A surface that mixes hydrophobic side chains, acidic groups and exposed backbone poses a chemical problem: a binder must cover the greasy parts while replacing the hydrogen bonds that polar groups lose when water leaves. Here that surface belonged to a bacterial BrnT family toxin, and the binder was a nanobody. All structures and outcomes were computed from models of the interface, and none was measured.

Target sequence: MSFEYDPQKAKTNQQKHGVSFAEAEMVFFDPLAIHDLDPDSTTEERFIAVGMGNMGSLLVVVYTLRGDIIRLISARRATKQERKTYETGI

Starting nanobody: EVQLVESGGGVVQPGRSLRLSCAASGFTLSDAAVHWVRQAPGKGLEWIGYINTEGIKAYNPSLKSLVTISRDDSTNTLYLQMNSLRAEDTAIYYCAKSFRKNSMAFMPSGFAYWGKGTLVTVSS

Predicted starting complex, target first:
């Protein structure tokens, strides 16, 4: 499994949310990450992962799948509600 | 003990259809998120799709038009219907139970239990 992303989107995401896509990739190695369909998808199916990054932050990562490649779209820190869901939904 | 046993693999010609089975024991399929994944020779793990505890299905967008996942609760069996098979669909196919009840786990670390896999070879 490998990752890809648009470098300009990665730069914009870092500026907007303070989260690098390198940190976001680590969410996919969290065995307790929650993955689900993005309910706000408009034209293409997207997925959301809620999981731990490598700097101790709980992140929300939007991505799509291209075969065995994960394409990162955006990443941000989880809200209090999202953290509660992560901590209690096992 | 939780077990998952895949069957139905074999050699099939391109353009044909094939249905794989995954017999589950030690848990009820409708109480878990159970997934189909595959690994082609020399390639990474590719998530195919899953069915959650509510019967809601999701698929890898690259495969969505070619596959259907279903579940038979009376036999505790998960199915993968594959249509219009191509040479690139040659892989070992696994069913897997994730740690989380309603999560699409795409990495091996997110699957708590695995079957041994069933080999599908698409060859003319």
């Amino acid at each position: 499994m490998s990752f890809e992303y648009d470098p300009q989107k990665a730069k914009t995401n870092q500026q907007k949310h303070g989260v690098s896509f390198a940190e976001a990739e680590m969410v996919f190695f969290d065995p307790l990450a929650i993955h689900d369909l993005d309910p706000d998808s408009t034209t293409e199916e997207r997925f959301i992962a809620v999981g731990m990054g490598n700097m101790g932050s709980l992140l929300v990562v939007v991505y799509t799948l291209r075969g065995d490649i994960i394409r990162l779209i955006s990443a941000r820190r989880a809200t209090k509600q999202e953290r509660k869901t992560y901590e209690t939904g096992i | 003990e939780v077990q998952l046993v895949e069957s139905g693999g074999g050699v099939v010609q391109p353009g044909r259809s094939l249905r794989l089975s995954c017999a589950a024991s030690g848990f009820t399929l409708s109480d878990a998120a159970v997934h189909w994944v595959r690994q082609a020779p020399g390639k990474g793990l590719e998530w195919i799709g899953y069915i959650n505890t509510e019967g809601i299905k999701a698929y890898n967008p690259s495969l969505k038009s070619l596959v259907t996942i279903s579940r038979d609760d009376s036999t505790n069996t998960l199915y993968l219907q594959m249509n219009s098979l191509r040479a690139e669909d040659t892989a070992i196919y696994y069913c897997a139970k994730s740690f989380r009840k309603n999560s699409m786990a795409f990495m091996p670390s997110g699957f708590a239990y695995w079957g041994k896999g069933t080999l599908v070879t698409v060859s003319s």

Numbering runs sequentially along each chain, without an antibody scheme. Every edited position belongs to the nanobody.

## Variant 1

The edit was R to L at position 100, in CDR3. The arginine hydrogen-bonded to the backbone of target L32, Y86 and G89 and lay against L32, I34 and I90. The variant ranked worse than the start and could not be placed reliably. Leucine's side chain donates no hydrogen bonds, a likely cause.

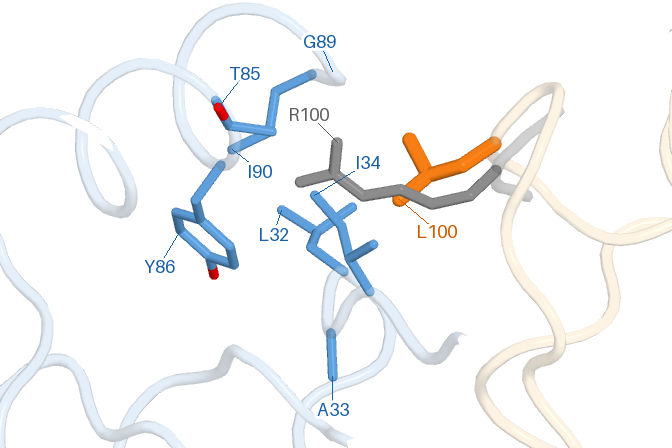
R to L at position 100, with the old side chain gray, the new one orange, and target residues including L32, Y86 and G89 blue. Dashes in these pictures mark polar contacts in a single prediction; the text follows the consensus of the predictions, so the two can differ.

## Variant 2

Two CDR3 edits were made to the start: F to S at position 106 and G to V at position 110. F106 rested on target H35, F47, Y63 and L65, while G110 grazed target P31. Predicted binding was far worse, with no dependable pose. Lost hydrophobic contact or crowding by valine could have contributed.

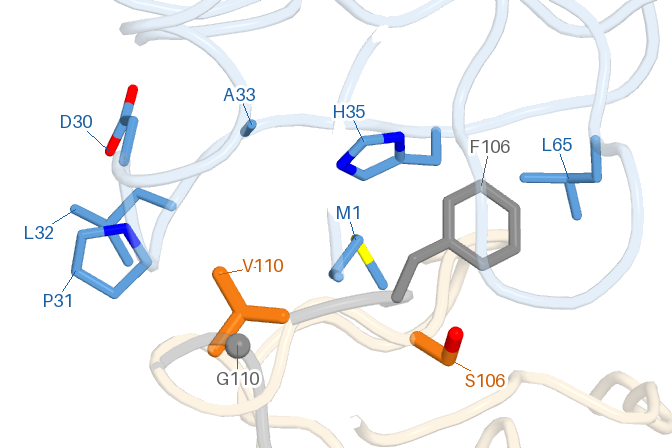
F to S at position 106 and G to V at position 110, overlaid on the earlier pose near target P31, H35 and L65.

## Variant 3

A to H at position 58, in CDR2, accompanied F to I at position 106. A58 brushed target L37, and F106 covered the patch around target H35 and L65. The modelled interface improved, making this the best design so far. I106 still met target H35 and L65, while H58 only skimmed target D36 and L37. Isoleucine may have fitted the patch better, but this comparison could not separate the edits.

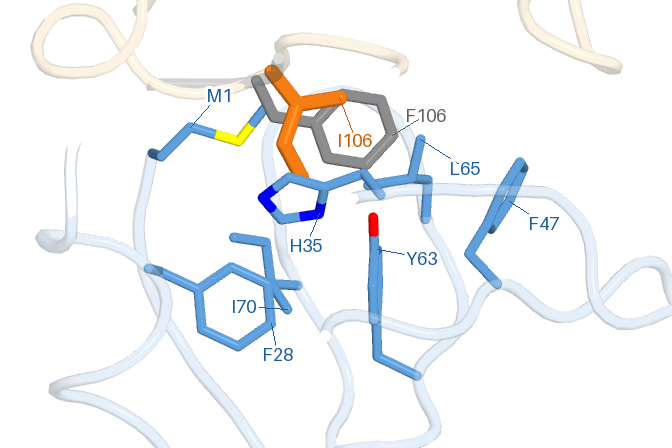
F to I at position 106, among target H35, F47, Y63 and L65.

## Variant 4

Next came F to Y at position 99 and G to N at position 110, both in CDR3. Each old residue touched target P31, the glycine only lightly. The variant was predicted to bind better, and both edits were carried forward. Y99 reached target L32 as well as P31, and N110 brushed target D30, P31, A33 and H35. Either might have helped by covering more surface.

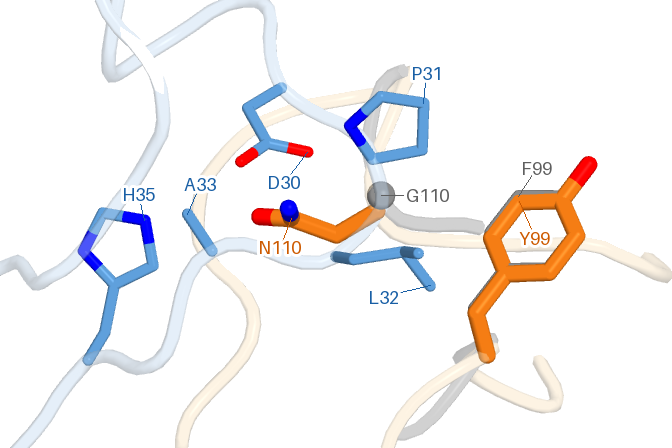
F to Y at position 99 and G to N at position 110, beside target D30, P31 and L32.

## Variant 5

M to V at position 107 shortened a CDR3 side chain that touched target M1, F28 and F29. The modelled interface deteriorated, and the edit was dropped. Valine retained only target M1, suggesting that methionine's length was needed to reach the aromatic rings.

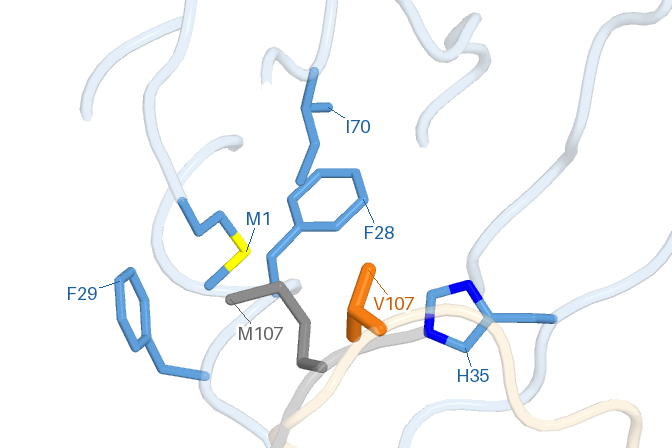
M to V at position 107, near target M1, F28 and F29.

## Variant 6

This variant combined M to Q at position 104, also in CDR3, with M to I at position 107. M104 lay against target H35, D36 and F47 and shared a backbone hydrogen bond with H35, while M107 touched target M1, F28 and F29. The pair ranked far worse and gave no reliable pose. Glutamine's polarity or isoleucine's shorter, branched shape may have spoiled the packing.

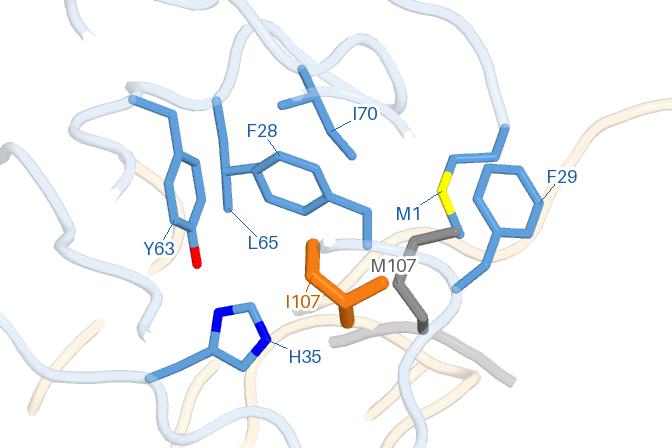
M to I at position 107, near target M1, F28 and F29.

## Variant 7

R to K at position 100 came with N to R at position 110. R100 bonded to the target backbone, and N110 sat lightly against the stretch around target P31. Predicted binding diminished sharply, leaving the pose uncertain. Lysine keeps the charge but lacks arginine's fan of hydrogen-bond donors, although bulk at 110 could also have mattered.

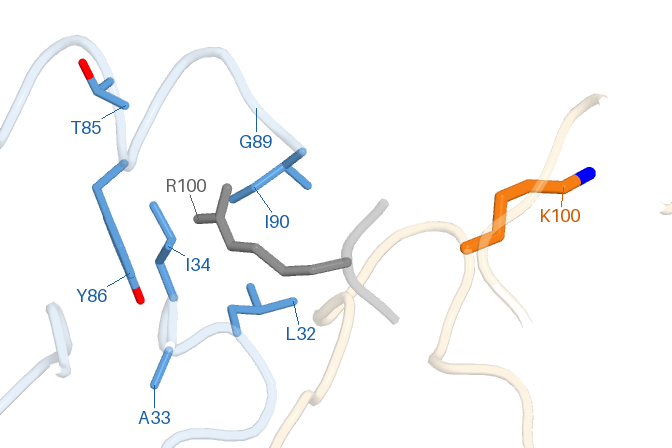
R to K at position 100, overlaid on the earlier pose beside target L32, Y86 and G89.

## Variant 8

The edits were N to Q at position 102 and N to L at position 110. N102, in CDR3, had no consistent partner, while N110 grazed target D30, P31, A33 and H35. The variant ranked far worse and had no trustworthy placement. Such slight original contacts did not explain so large a loss.

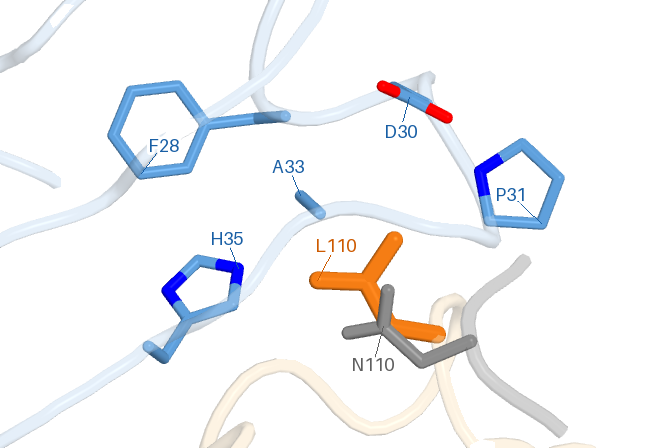
N to L at position 110, near target D30, P31, A33 and H35.

## Variant 9

R to G at position 100 was paired with I to F at position 106. In the best design so far, R100 bonded to the target backbone and I106 touched target F28, H35, Y63, L65 and I70. The pair was predicted to bind far worse, with no settled pose. Removing arginine's side chain was a plausible cause, though phenylalanine's share was unknown.

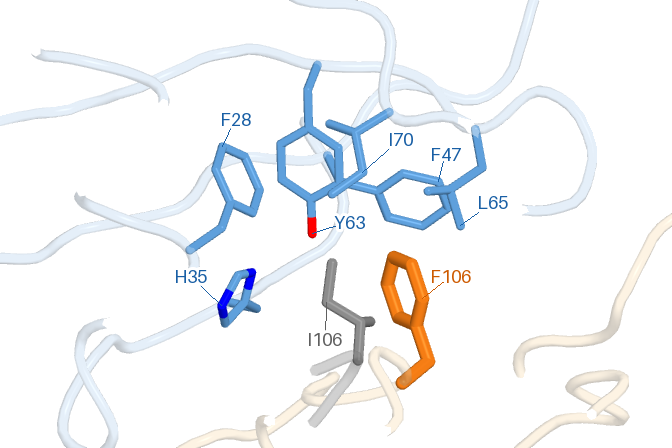
I to F at position 106, among target F28, H35, Y63 and L65.

## Variant 10

R to T at position 100 and N to R at position 110 replaced the residues bonding to target L32, Y86 and G89 and grazing target P31, respectively. The result ranked far worse, without a clear binding position. Threonine was probably too short to bridge those backbone groups, and R110 may have crowded the interface.

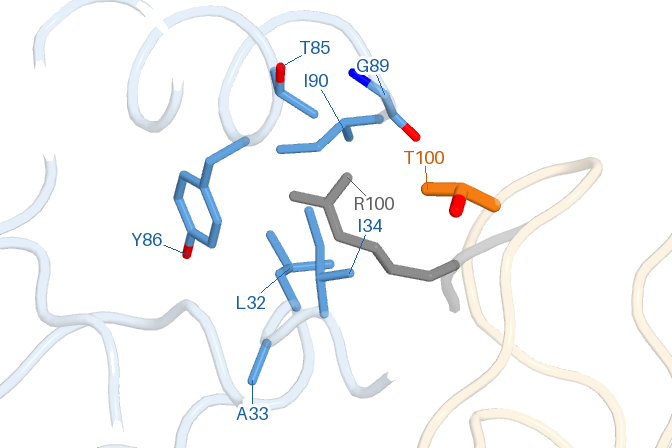
R to T at position 100, overlaid on the earlier pose near target L32, Y86 and G89.

## Variant 11

I to L at position 106 reshaped the side chain touching target F28, H35, Y63, L65 and I70. Predicted binding was essentially unchanged, so isoleucine stayed. Leucine met target H35 and F47, while binder M107 gained target H35 and I70 but lost F29. The patch apparently accommodated either aliphatic shape.

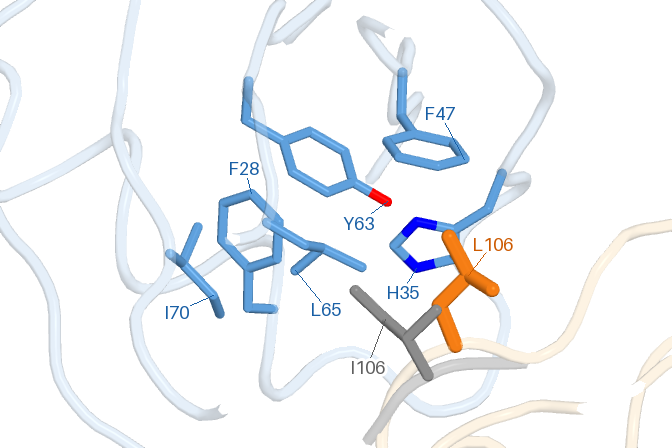
I to L at position 106, among target H35, F47 and L65.

## Variant 12

R to M at position 100 replaced the arginine that lay along target L32 and I34 and bonded to the target backbone. The variant was predicted to bind far worse, and its pose was unreliable. Methionine is also long and flexible, so the loss pointed to arginine's charged, hydrogen-bonding tip.

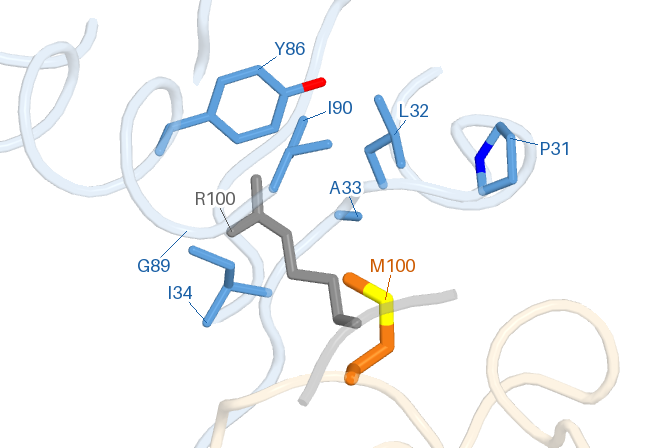
R to M at position 100, near target L32, I34, Y86 and G89.

## Variant 13

Y to R at position 99 joined R to K at position 100. Y99 rested on target P31 and L32, next to the backbone bonds made by R100. The variant ranked far worse and could not be placed with confidence. Positive charge alone seemed a poor substitute for the original side chains.

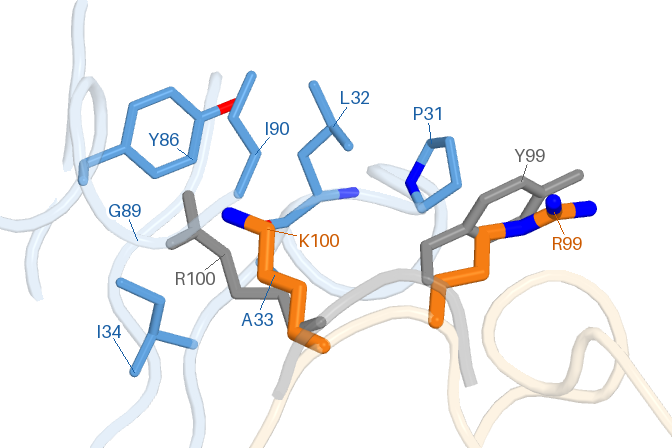
Y to R at position 99 and R to K at position 100, near target P31, L32 and Y86.

## Variant 14

R to M at position 100 was combined with N to V at position 110. The old residues bonded to the target backbone and brushed the region of target P31, respectively. Predicted binding fell steeply, with no credible pose. Methionine alone had already caused a large drop, so valine's effect remained unclear.

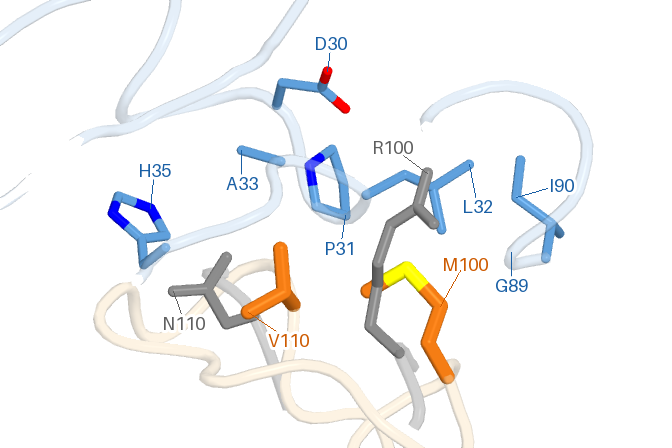
R to M at position 100 and N to V at position 110, overlaid on the earlier pose near target P31, L32 and G89.

## Variant 15

H to A at position 58 restored the starting residue where histidine had no lasting target contact. The modelled interface improved, giving a new best design so far. A58 settled against target L37, and framework residues E46, W47 and N60 gained contact with target D68, F47 and L65, respectively. The smaller residue may have allowed closer seating. This also suggested that I106 had driven the gain in variant 3.

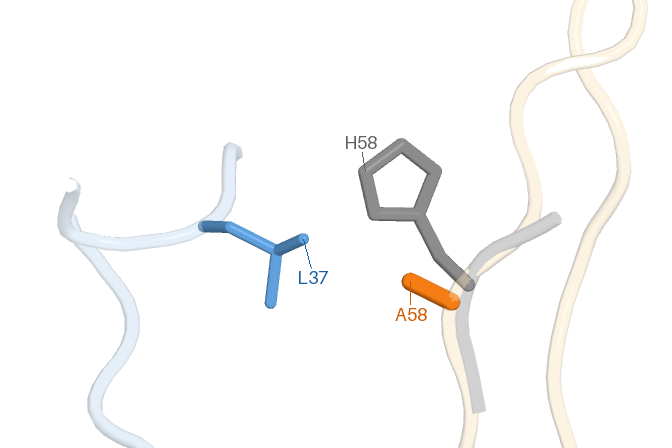
H to A at position 58 beside target L37, with the old binder overlaid on the new pose.

## Variant 16

I to K at position 56, in CDR2, came with N to G at position 110. I56 had no regular partner, while N110 by now hydrogen-bonded to the backbone of target D30 and P31. Together the edits were predicted to boost binding, and both were kept. K56 formed a salt bridge with target D36, and G110 merely grazed target P31. The charge pair plausibly outweighed the lost hydrogen bonds, although neither edit was tested alone.

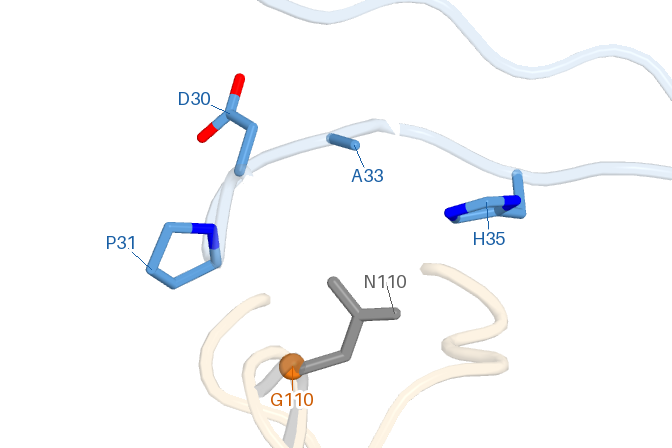
N to G at position 110, near target D30 and P31.

## Variant 17

The CDR3 edits were K to M at position 101 and M to R at position 104. K101 touched target I90 and shared a backbone hydrogen bond with it, while M104 lay against target H35, D36 and F47. The variant ranked far worse, with no dependable placement. Burying a charge at 104 may have been costly, but the edit at 101 could also have contributed.

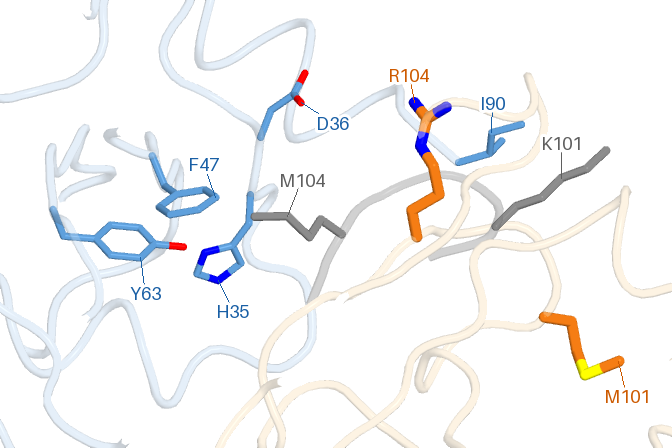
K to M at position 101 and M to R at position 104, overlaid on the earlier pose near target H35, F47 and I90.

## Variant 18

K to F at position 57, in CDR2, accompanied I to F at position 106. K57 skimmed target L37, and I106 touched target H35, Y63 and L65. The modelled interface deteriorated greatly. F57 found no stable partner, and although F106 added target F47, binder K56 lost its salt bridge and A58 lost target L37. One or both rings may have shifted CDR2.

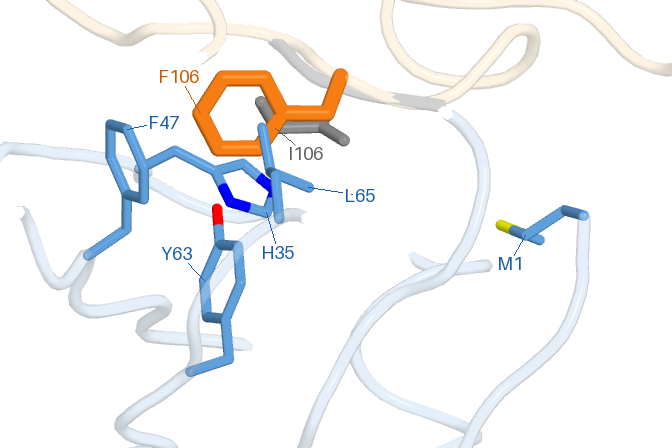
I to F at position 106, among target H35, F47, Y63 and L65.

## Variant 19

S to A at position 109 changed a CDR3 residue that hydrogen-bonded to the backbone of target F28. The variant ranked about the same, and serine was retained. Alanine leaned on target F29, perhaps offsetting the lost bond with nonpolar contact.

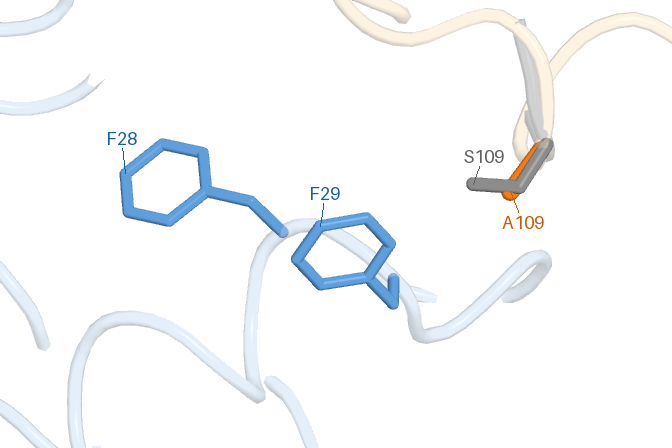
S to A at position 109, beside target F28 and F29.

## The resulting design

The overall best was variant 16, which ranked far better than the start. It carried I to K at position 56, F to Y at position 99 and F to I at position 106.

Final sequence: EVQLVESGGGVVQPGRSLRLSCAASGFTLSDAAVHWVRQAPGKGLEWIGYINTEGKKAYNPSLKSLVTISRDDSTNTLYLQMNSLRAEDTAIYYCAKSYRKNSMAIMPSGFAYWGKGTLVTVSS

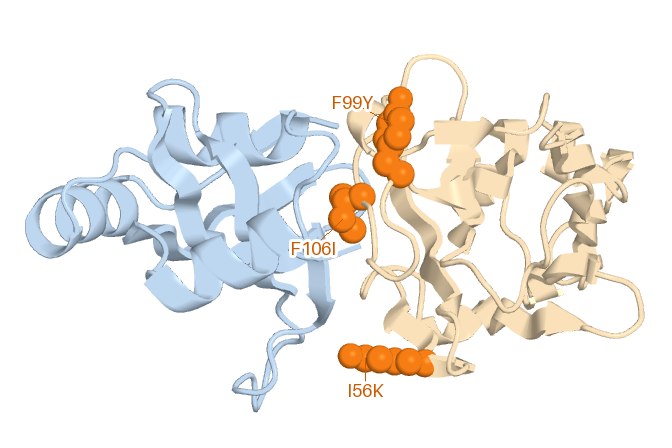
The final complex, with the target pale blue, the binder pale orange and side chains that differ from the start as orange spheres.

Against this target, the predictions favored a CDR3 that combined backbone recognition with hydrophobic packing. Position 100 called for arginine, bonding to the backbone of target L32, Y86 and G89, and every variant lacking it ranked worse. Position 106 suited isoleucine or leucine, and position 107 a methionine long enough to reach target F28 and F29. Methionine at 104, tyrosine at 99 and a lysine at 56 facing target D36 were also favored, though only on the evidence of paired edits. Alanine was preferred to histidine at 58, while 109 accepted serine or alanine. Framework residues, including W47, N60 and K64, completed the modelled interface but were never varied.

The predictions argued most directly against replacing R100 or shortening M107. With less certainty, they disfavored glutamine or arginine at 104, serine or phenylalanine at 106, and valine, leucine or arginine at 110.